Changes to an antibody Fv designed against a Nitrospirota protein

The starting design was an antibody Fv modelled against a loop-rich surface of a penicillin-binding C-terminal domain-containing protein from Nitrospirota. Structures and outcomes were computed rather than measured, with each ranking based on a predicted interface.

Target: MKKLFLTLTIILSMTGTVFAGPERVTLITEDEGAMKDAPPGLYDVGRVLNTGPEIKIISPEIADEYHPPVDINIVFEPTDDAKVDMSKFKVEYIKIMSLDITDRFLQYTTKDGIRIKNADFPRGKHKLKVTIGDDHGGITEEIFTVKLL

Starting design: VH: EVQLLESGGGVVQPGGSLRLSCAASGFTVRDYIMNWVRQAPGRGLEWVSAIDREYGTLYYADSVKGRFTISRDNSKNTLYLQMNSLRAEDTAVYYCAKNQHDDDSDIYSGPLDYWGQGTLVTVSS VL: DIVMTQSPLSLPVTPGEPASISCRSSQSLLTDFGLNLLDWYLQKPGQSPQLLIYLASNRFSGVPDRFSGSGSGTDFTLKISRVEAEDVGVYYCMQDLYVKDTFGQGTRLEIK

Backbone model:
């Protein structure tokens, strides 16, 4: 109930009378994309054993290259009777210095996953690390790569 | 042997245009971050623009954004800087420079290890 | 933008004496991997800039060992143990954290 009321509050505060075309959601700025890339192995998913909710990347598909904007659809699936703990939600942009960009995702994220229409990125390859947990102390981290032409 | 040879500098009136070229040899331009760096007479170095490896993301200094366009021609192994709406403060020697590492190294791009000799652009009325 | 601040801006030196140049960045250049993304360049009179030091402390190929770099985070130093006449020129630090490079103002080293 608290999350529902918070969600309704956010939706109501965002219901302005703008009648422009589809709004792009800027997730990574050009300046942030200009940071040098991380060396190989920084974002090795195998460094942490995943014990929390499964993170399923529905779109964008890892093997594909896209033109911006892109749609993001990521699903959180808890195991057994555990519940997703949104206080553990984190998104990091992986560069030679990782950036915490969680706040840019919050309004599009629920215990069920992340859903963003018209996400915008600079050209190039971008790696994001998504972290989520559950109320049984489980943590899951996944890295996905977005390739934009 | 790595070489970078700038050309296309000259004297132009304010509001005019010039196109600079940087012919590269000894490496493949597409595989490296390529840069334009300028130096006004008696002044320090100012980075102007870059084109990223392979995917070709474009970067510009705020002072030139909207007026200058960086590009490359991979078939000629040549970097370009199209300069429009030139101003007196654009008067400088323009250098091209490459970052040290290509995308095959799977490491950060590195410092500016090779520079050209520069080409002078003079904007005067 | 990352602001790079050098001191001194003018450095007269007696031949054979040491020289030291400071560079400060407006934000840390120390990466998650312990690398400091700070480079030093020398521009000799009438020449293009040339790379001296990269990653704060590594000499580029062909650079004499009288040149050394040190520092971490926001504070960096270039040292020349014994200045020679060929070392005359303008020294620049540059942050290497972003593709959008930023140079210091330059330090002009001259023989007095």
């Amino acid at each position: 109930m608290k999350k529902l009321f918070l969600t309704l509050t956010i939706i109501l505060s965002m219901t302005g009378t703008v009648f422009a075309g589809p709004e792009r959601v800027t997730l990574i700025t050009e300046d942030e994309g200009a940071m040098k890339d991380a060396p190989p192995g920084l974002y090795d998913v195998g460094r942490v054993l995943n014990t929390g909710p499964e993170i399923k990347i529905i779109s964008p598909e890892i093997a594909d290259e896209y033109h911006p904007p892109v749609d993001i659809n990521i699903v959180f699936e808890p195991t057994d009777d555990a519940k997703v703990d949104m206080s553990k939600f984190k998104v990091e942009y992986i560069k030679i210095m990782s950036l915490d960009i969680t706040d840019r995702f919050l309004q599009y994220t629920t215990k069920d996953g992340i859903r963003i229409k018209n996400a915008d990125f600079p050209r190039g390859k971008h790696k994001l690390k998504v972290t989520i947990g559950d109320d049984h102390g489980g943590i899951t981290e996944e890295i996905f790569t977005v390739k934009l032409l | 042997e790595v070489q970078l040879l700038e050309s296309g500098g000259g004297v132009v009136q304010p509001g005019g245009s010039l196109r600079l070229s940087c012919a590269a040899s000894g490496f493949t331009v597409r595989d490296y971050i390529m840069n334009w760096v300028r130096q006004a007479p008696g002044r320090g170095l100012e980075w102007v623009s870059a084109i990223d490896r392979e995917y070709g993301t474009l970067y510009y200094a705020d002072s030139v954004k909207g007026r200058f366009t960086i590009s490359r021609d991979n078939s000629k192994n040549t970097l370009y800087l199209q300069m429009n709406s030139l101003r007196a403060e654009d008067t400088a020697v323009y250098y091209c420079a490459k970052n040290q590492h290509d995308d095959d190294s799977d490491i950060y791009s590195g410092p500016l290890d090779y520079w050209g000799q520069g080409t002078l652009v003079t904007v005067s009325s | 933008d990352i602001v790079m601040t050098q001191s001194p801006l003018s450095l007269p030196v007696t031949p054979g004496e040491p020289a030291s140049i400071s560079c400060r960045s407006s934000q840390s250049l120390l990466t998650d991997f312990g690398l400091n993304l700070l480079d030093w360049y020398l521009q000799k009179p009438g020449q293009s800039p040339q790379l001296l030091i990269y990653l704060a402390s590594n000499r580029f190929s062909g650079v004499p060992d009288r040149f050394s770099g040190s520092g971490s985070g926001t504070d960096f130093t270039l040292k020349i143990s014994r200045v020679e006449a060929e070392d005359v020129g303008v020294y620049y630090c540059m942050q290497d954290l972003y593709v959008k490079d930023t140079f210091g103002q330059g330090t002009r080293l001259e023989i007095k």

Numbering is sequential along each chain. The third light-chain binding loop lay along target Ala34 to Lys36, and the first covered target Ile96 and Met97. The second heavy-chain loop reached target Arg123.

The first candidate changed heavy-chain Tyr59 and Tyr108 to Leu and light-chain Tyr98 to Trp. Tyr59 had touched target Ala34, Tyr108 target Ile96, and Tyr98 target Ala34 and Met35. It ranked worse than the starting design, which remained the baseline. The replacements kept those contacts and added others, but light-chain Leu97 lost target Met35, perhaps displaced by the larger ring beside it.

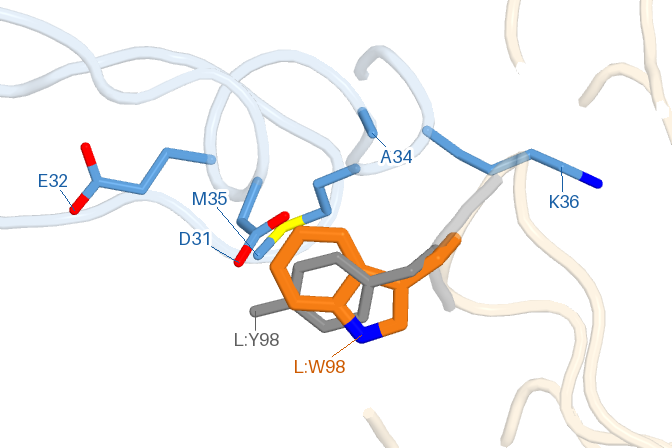
Light-chain Tyr98 (gray) to Trp (orange), with target Asp31, Glu32, Ala34 and Met35 (blue). Each close-up shows one of several predicted models, with close polar atoms joined by dashes; a bond that most other predictions lack is treated as absent in the text.

Heavy-chain Tyr55 to Glu was paired with heavy-chain Ser109 to Asp. The tyrosine had contacted target Arg123, Gly124 and Leu149, and the serine had hydrogen-bonded to target Lys36. The ranking was essentially unchanged. Glu55 found no lasting partner, while Asp109 lay against Lys36, where a favorable charge may have offset the lost packing.

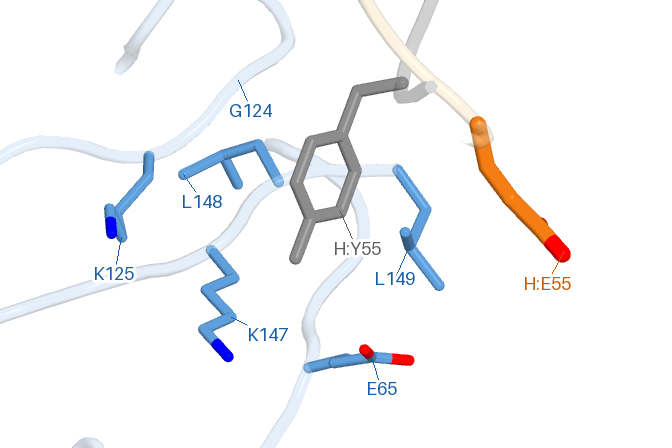
Heavy-chain Tyr55 to Glu, with target Gly124 and Leu149.

In the light chain, Asp32 to Glu, Tyr98 to Arg and Val99 to Leu came together. Asp32 had hydrogen-bonded to the backbone of target Ser98, and the others had lined target Ala34 to Lys36. This candidate ranked worse and could not be placed reliably on the target, leaving the cause unclear.

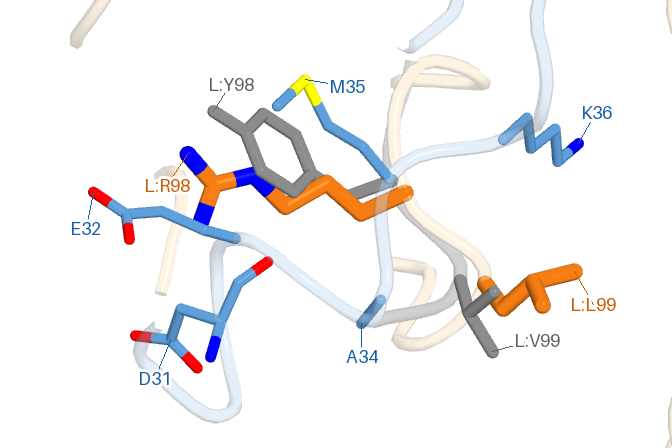
Light-chain Tyr98 to Arg and Val99 to Leu, with target Ala34, Met35 and Lys36.

Next came heavy-chain Asp106 to Glu and light-chain Asp96 to Ile. Asp106 had grazed target Pro39, whereas Asp96 had formed a salt bridge with target Lys36. The pair ranked far worse, with no dependable pose. Isoleucine probably deprived the lysine's charged tip of a polar partner.

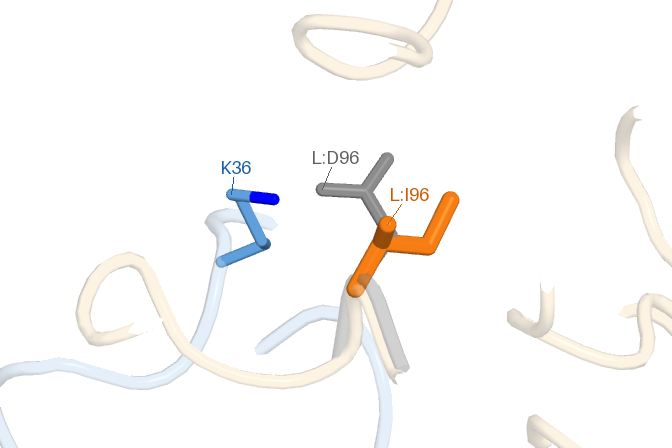
Light-chain Asp96 to Ile, with target Lys36.

Another candidate changed heavy-chain Tyr59 and Asp106 to Asn and light-chain Asp96 to Lys, at positions facing target Ala34, Pro39 and Lys36, respectively. It ranked far worse, and its placement was uncertain. Repulsion between the lysines was a plausible cause, though no change was isolated.

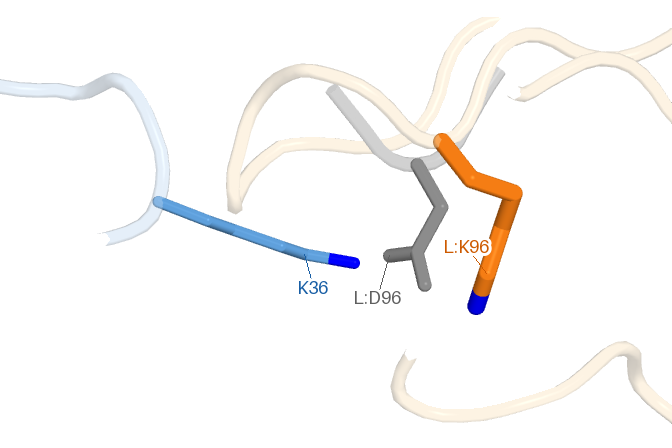
Light-chain Asp96 to Lys, with target Lys36.

Heavy-chain Tyr55 to Phe accompanied light-chain Leu97 to Phe. Tyr55 had rested on target Gly124 and Leu149, and Leu97 on target Met35 and Met97. The result ranked about level with the baseline. Phe55 added target Glu65, Lys147 and Leu148, and Phe97 added target Ile96, but backbone hydrogen bonds to target Arg123 and, from light-chain Asp96, to Lys36 disappeared. Gains and losses may have cancelled.

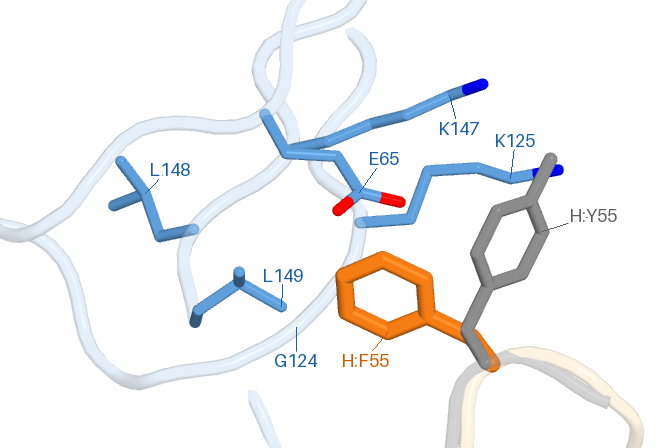
Heavy-chain Tyr55 to Phe, with target Glu65, Gly124 and Leu149, the old binder overlaid on the new pose.

Heavy-chain Ser109 to Thr was combined with light-chain Asp96 to Leu and Leu97 to His. All three original residues had hydrogen-bonded to target Lys36, Leu97 through its backbone. The combination ranked far worse. No reliable arrangement emerged, again suggesting that a hydrocarbon at light-chain position 96 suited the lysine poorly.

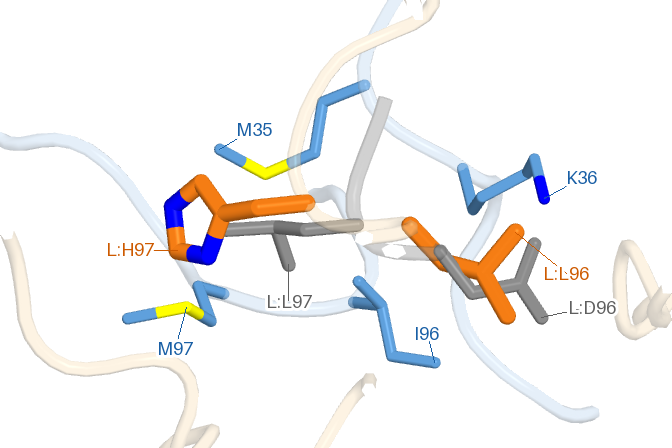
Light-chain Leu97 to His and Asp96 to Leu, overlaid on the earlier pose, with target Met35, Lys36 and Met97.

The following candidate changed heavy-chain Gly56 to Pro, heavy-chain Tyr108 to Arg and light-chain Leu97 to Tyr. Gly56 had brushed target Arg123, Tyr108 had met target Ile96, and Leu97 had touched target Met35 and Met97. It ranked worse, with a pose too uncertain to show why.

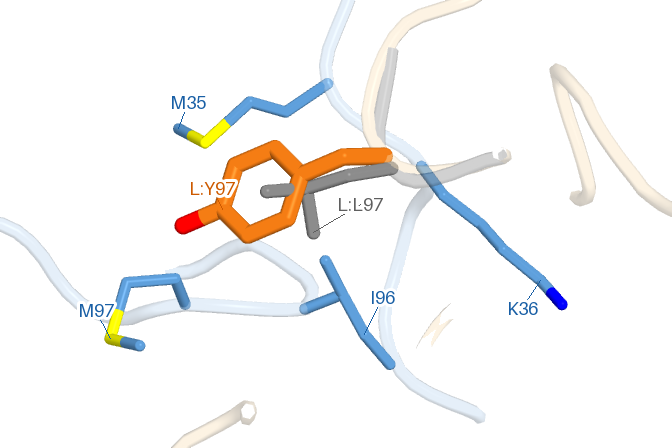
Light-chain Leu97 to Tyr, with target Met35 and Met97.

In the heavy chain, Thr57 to Val was tried with Asn99 to Asp. Thr57 had lain against target Arg123 and hydrogen-bonded to its backbone, while Asn99 had scarcely reached target Lys36. This pair ranked better and became the baseline. Val57 kept the packing without the hydrogen bond, and Asp99 formed a salt bridge with Lys36. That added charge pairing was the likelier source of the gain, although the changes were not separated.

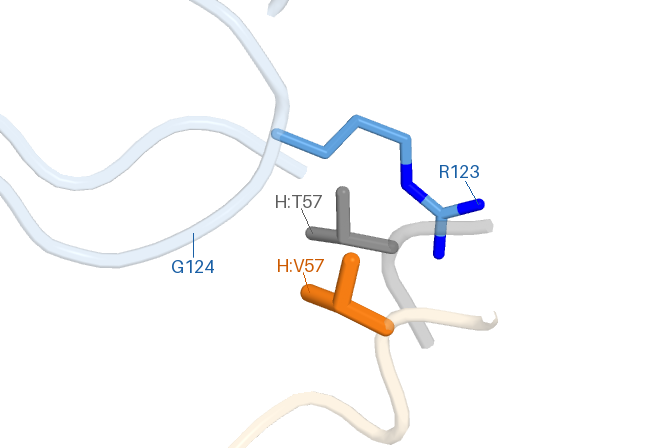
Heavy-chain Thr57 to Val, with target Arg123 and Gly124.

Heavy-chain Asp106 to Glu then came with light-chain Thr31 to Ala. Asp106 had no persistent contact, and Thr31 had touched target Ile96 and Met97. The candidate ranked better, and both changes were carried forward. Glu106 only skimmed target Pro39, and Ala31 stayed against Ile96. Neighboring light-chain Asp32 gained a backbone hydrogen bond with Ile96 and contact with Met97, so the smaller alanine may have let the loop settle closer.

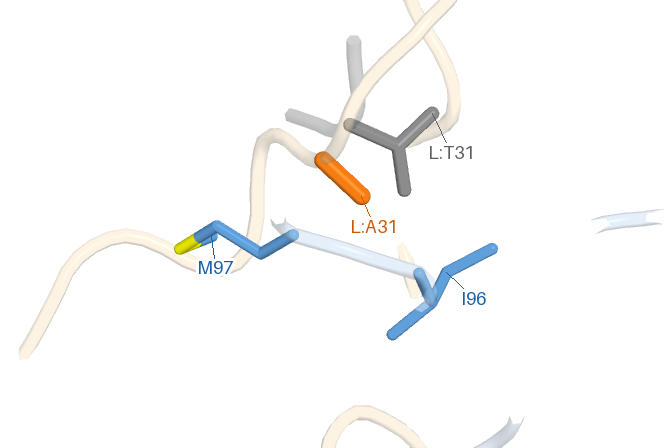
Light-chain Thr31 to Ala, with target Ile96 and Met97.

Heavy-chain Tyr59 to Asn and light-chain Leu37 to Tyr replaced residues resting on target Ala34 and Ile96, respectively. Together they ranked far worse and gave no trustworthy pose. Lost packing at Ala34, crowding at Ile96 or both could have been responsible.

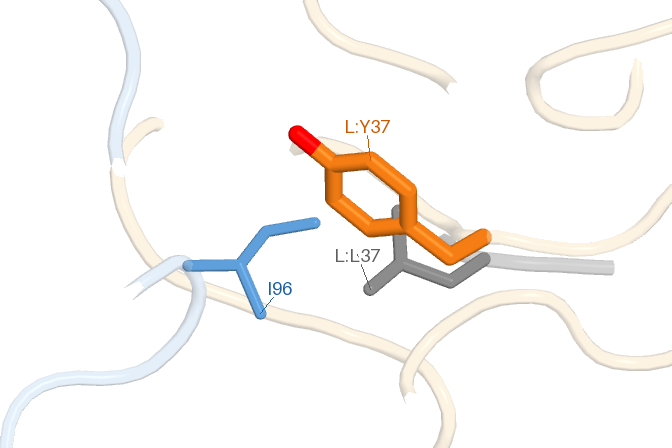
Light-chain Leu37 to Tyr, with target Ile96.

Heavy-chain Glu54 to Ala was joined by light-chain Tyr98 to Val. In the baseline, Glu54 formed a salt bridge with target Lys125, and Tyr98 covered target Ala34 and Met35. The ranking was far worse. Ala54 had no steady partner, while Val98 kept both neighbors with less surface to offer, so either change could have contributed.

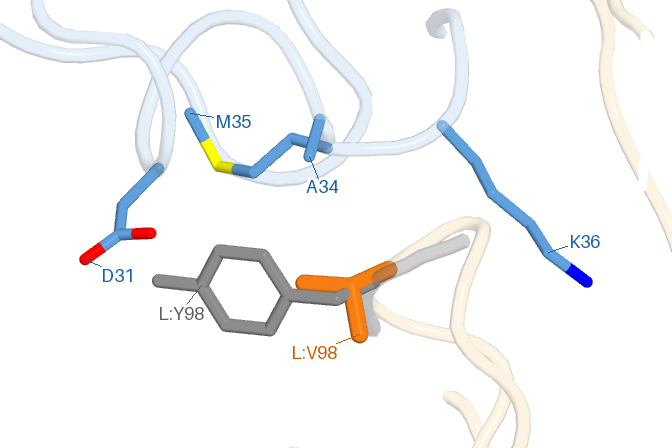
Light-chain Tyr98 to Val, with target Ala34 and Met35.

The next changes were heavy-chain Tyr108 to Ser, heavy-chain Gly110 to Glu and light-chain Tyr98 to Glu. Tyr108 had touched target Pro39 and Ile96, the Gly110 backbone had bonded to target Lys36, and Tyr98 had covered target Ala34 and Met35. This set ranked worse. Glu110 preserved the hydrogen bond, but Ser108 and Glu98 made only glancing contact, pointing to lost aromatic packing.

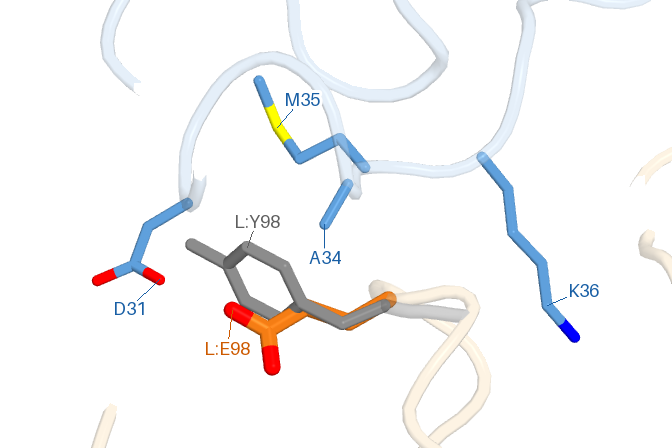
Light-chain Tyr98 to Glu, with target Ala34, Met35 and Lys36.

Heavy-chain Tyr59 to Gly was tested with light-chain Leu30 to His. The tyrosine had leaned on target Ala34, and the leucine had just reached target Met97. The candidate ranked far worse. His30 remained marginal, Gly59 lost contact, and heavy-chain Glu54 switched from target Lys125 to Lys147. Removing the ring may have shifted the heavy-chain loop.

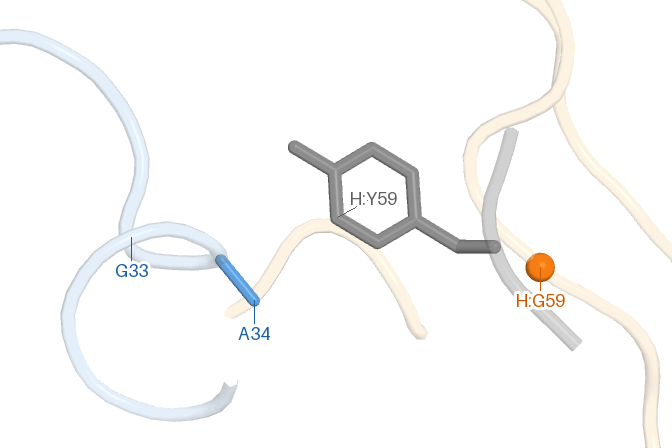
Heavy-chain Tyr59 to Gly, with target Gly33 and Ala34.

Heavy-chain Tyr59 to Asn and Tyr108 to Pro replaced one ring on target Ala34 and another on target Pro39 and Ile96. They ranked worse. Pro108 kept its partners, but Asn59 hardly reached Ala34, and heavy-chain Asp99 and Gly110 lost their bonds to target Lys36. Proline's rigid backbone possibly reshaped that loop.

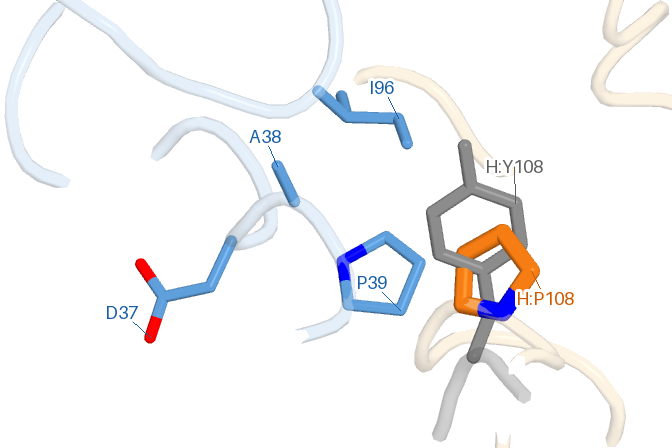
Heavy-chain Tyr108 to Pro, with target Pro39 and Ile96.

Heavy-chain Asp104 to Tyr was combined with light-chain Asp96 to Asn and Asp101 to Val. Asp104 had lacked a steady contact, Asp96 had formed a salt bridge with target Lys36, and Asp101 had grazed that lysine. The candidate ranked better, and all three changes were kept. Asn96 hydrogen-bonded to Lys36, which also gained packing from heavy-chain Ile33 and light-chain Val99 but lost its bond to heavy-chain Gly110. Tyr104 brushed target Pro40, and Val101 had no lasting contact. A neutral amide perhaps sufficed because heavy-chain Asp99 supplied the charge, but the contacts did not fully explain the gain.

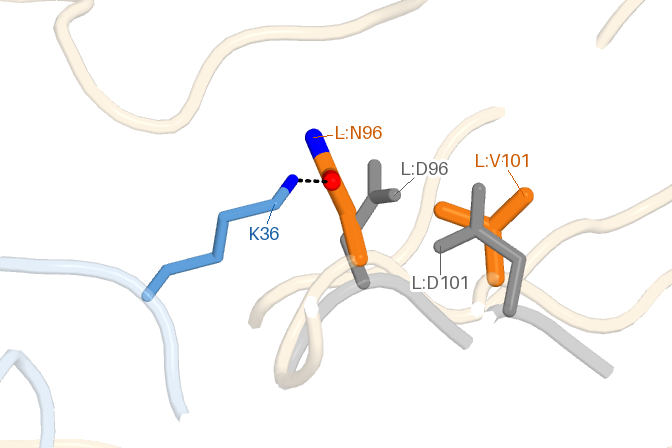
Light-chain Asp96 to Asn and Asp101 to Val, with target Lys36.

This design was the best overall, ranking far better than the start with a confidently predicted interface. It carried heavy-chain Val57, Asp99, Tyr104 and Glu106, and light-chain Ala31, Asn96 and Val101.

Final design: VH: EVQLLESGGGVVQPGGSLRLSCAASGFTVRDYIMNWVRQAPGRGLEWVSAIDREYGVLYYADSVKGRFTISRDNSKNTLYLQMNSLRAEDTAVYYCAKDQHDDYSEIYSGPLDYWGQGTLVTVSS VL: DIVMTQSPLSLPVTPGEPASISCRSSQSLLADFGLNLLDWYLQKPGQSPQLLIYLASNRFSGVPDRFSGSGSGTDFTLKISRVEAEDVGVYYCMQNLYVKVTFGQGTRLEIK

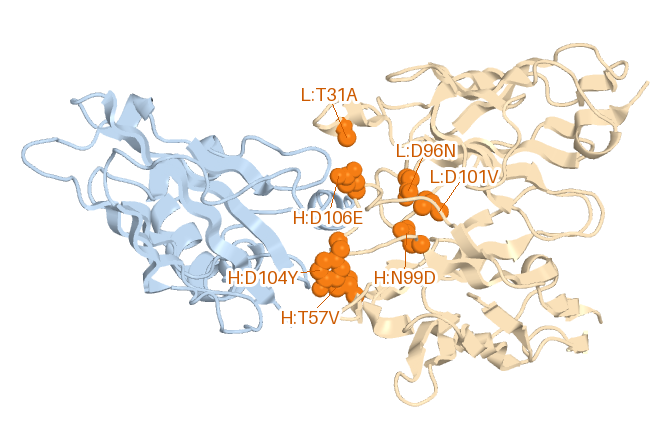
The final complex, with the target pale blue, the binder pale orange and side chains that differ from the start as orange spheres.

The predictions favored surrounding target Lys36 with oxygen-bearing partners: Asp at heavy-chain 99 and Asp or Asn at light-chain 96, with the backbones of light-chain 97 and 99 bonding to the same target segment. They also favored tyrosines at heavy-chain 59 and light-chain 98 over target Ala34 and Met35, and at heavy-chain 108 by target Pro39. Near target Ile96, the preferred light chain had a small residue at 31, Asp at 32 and Leu at 37, while heavy-chain Glu54 met target Lys125. Heavy-chain 55 tolerated both Glu and Phe. Although changes were always made in groups, the rankings argued against replacing those three tyrosines and, above all, against a hydrophobic or positive side chain at light-chain 96.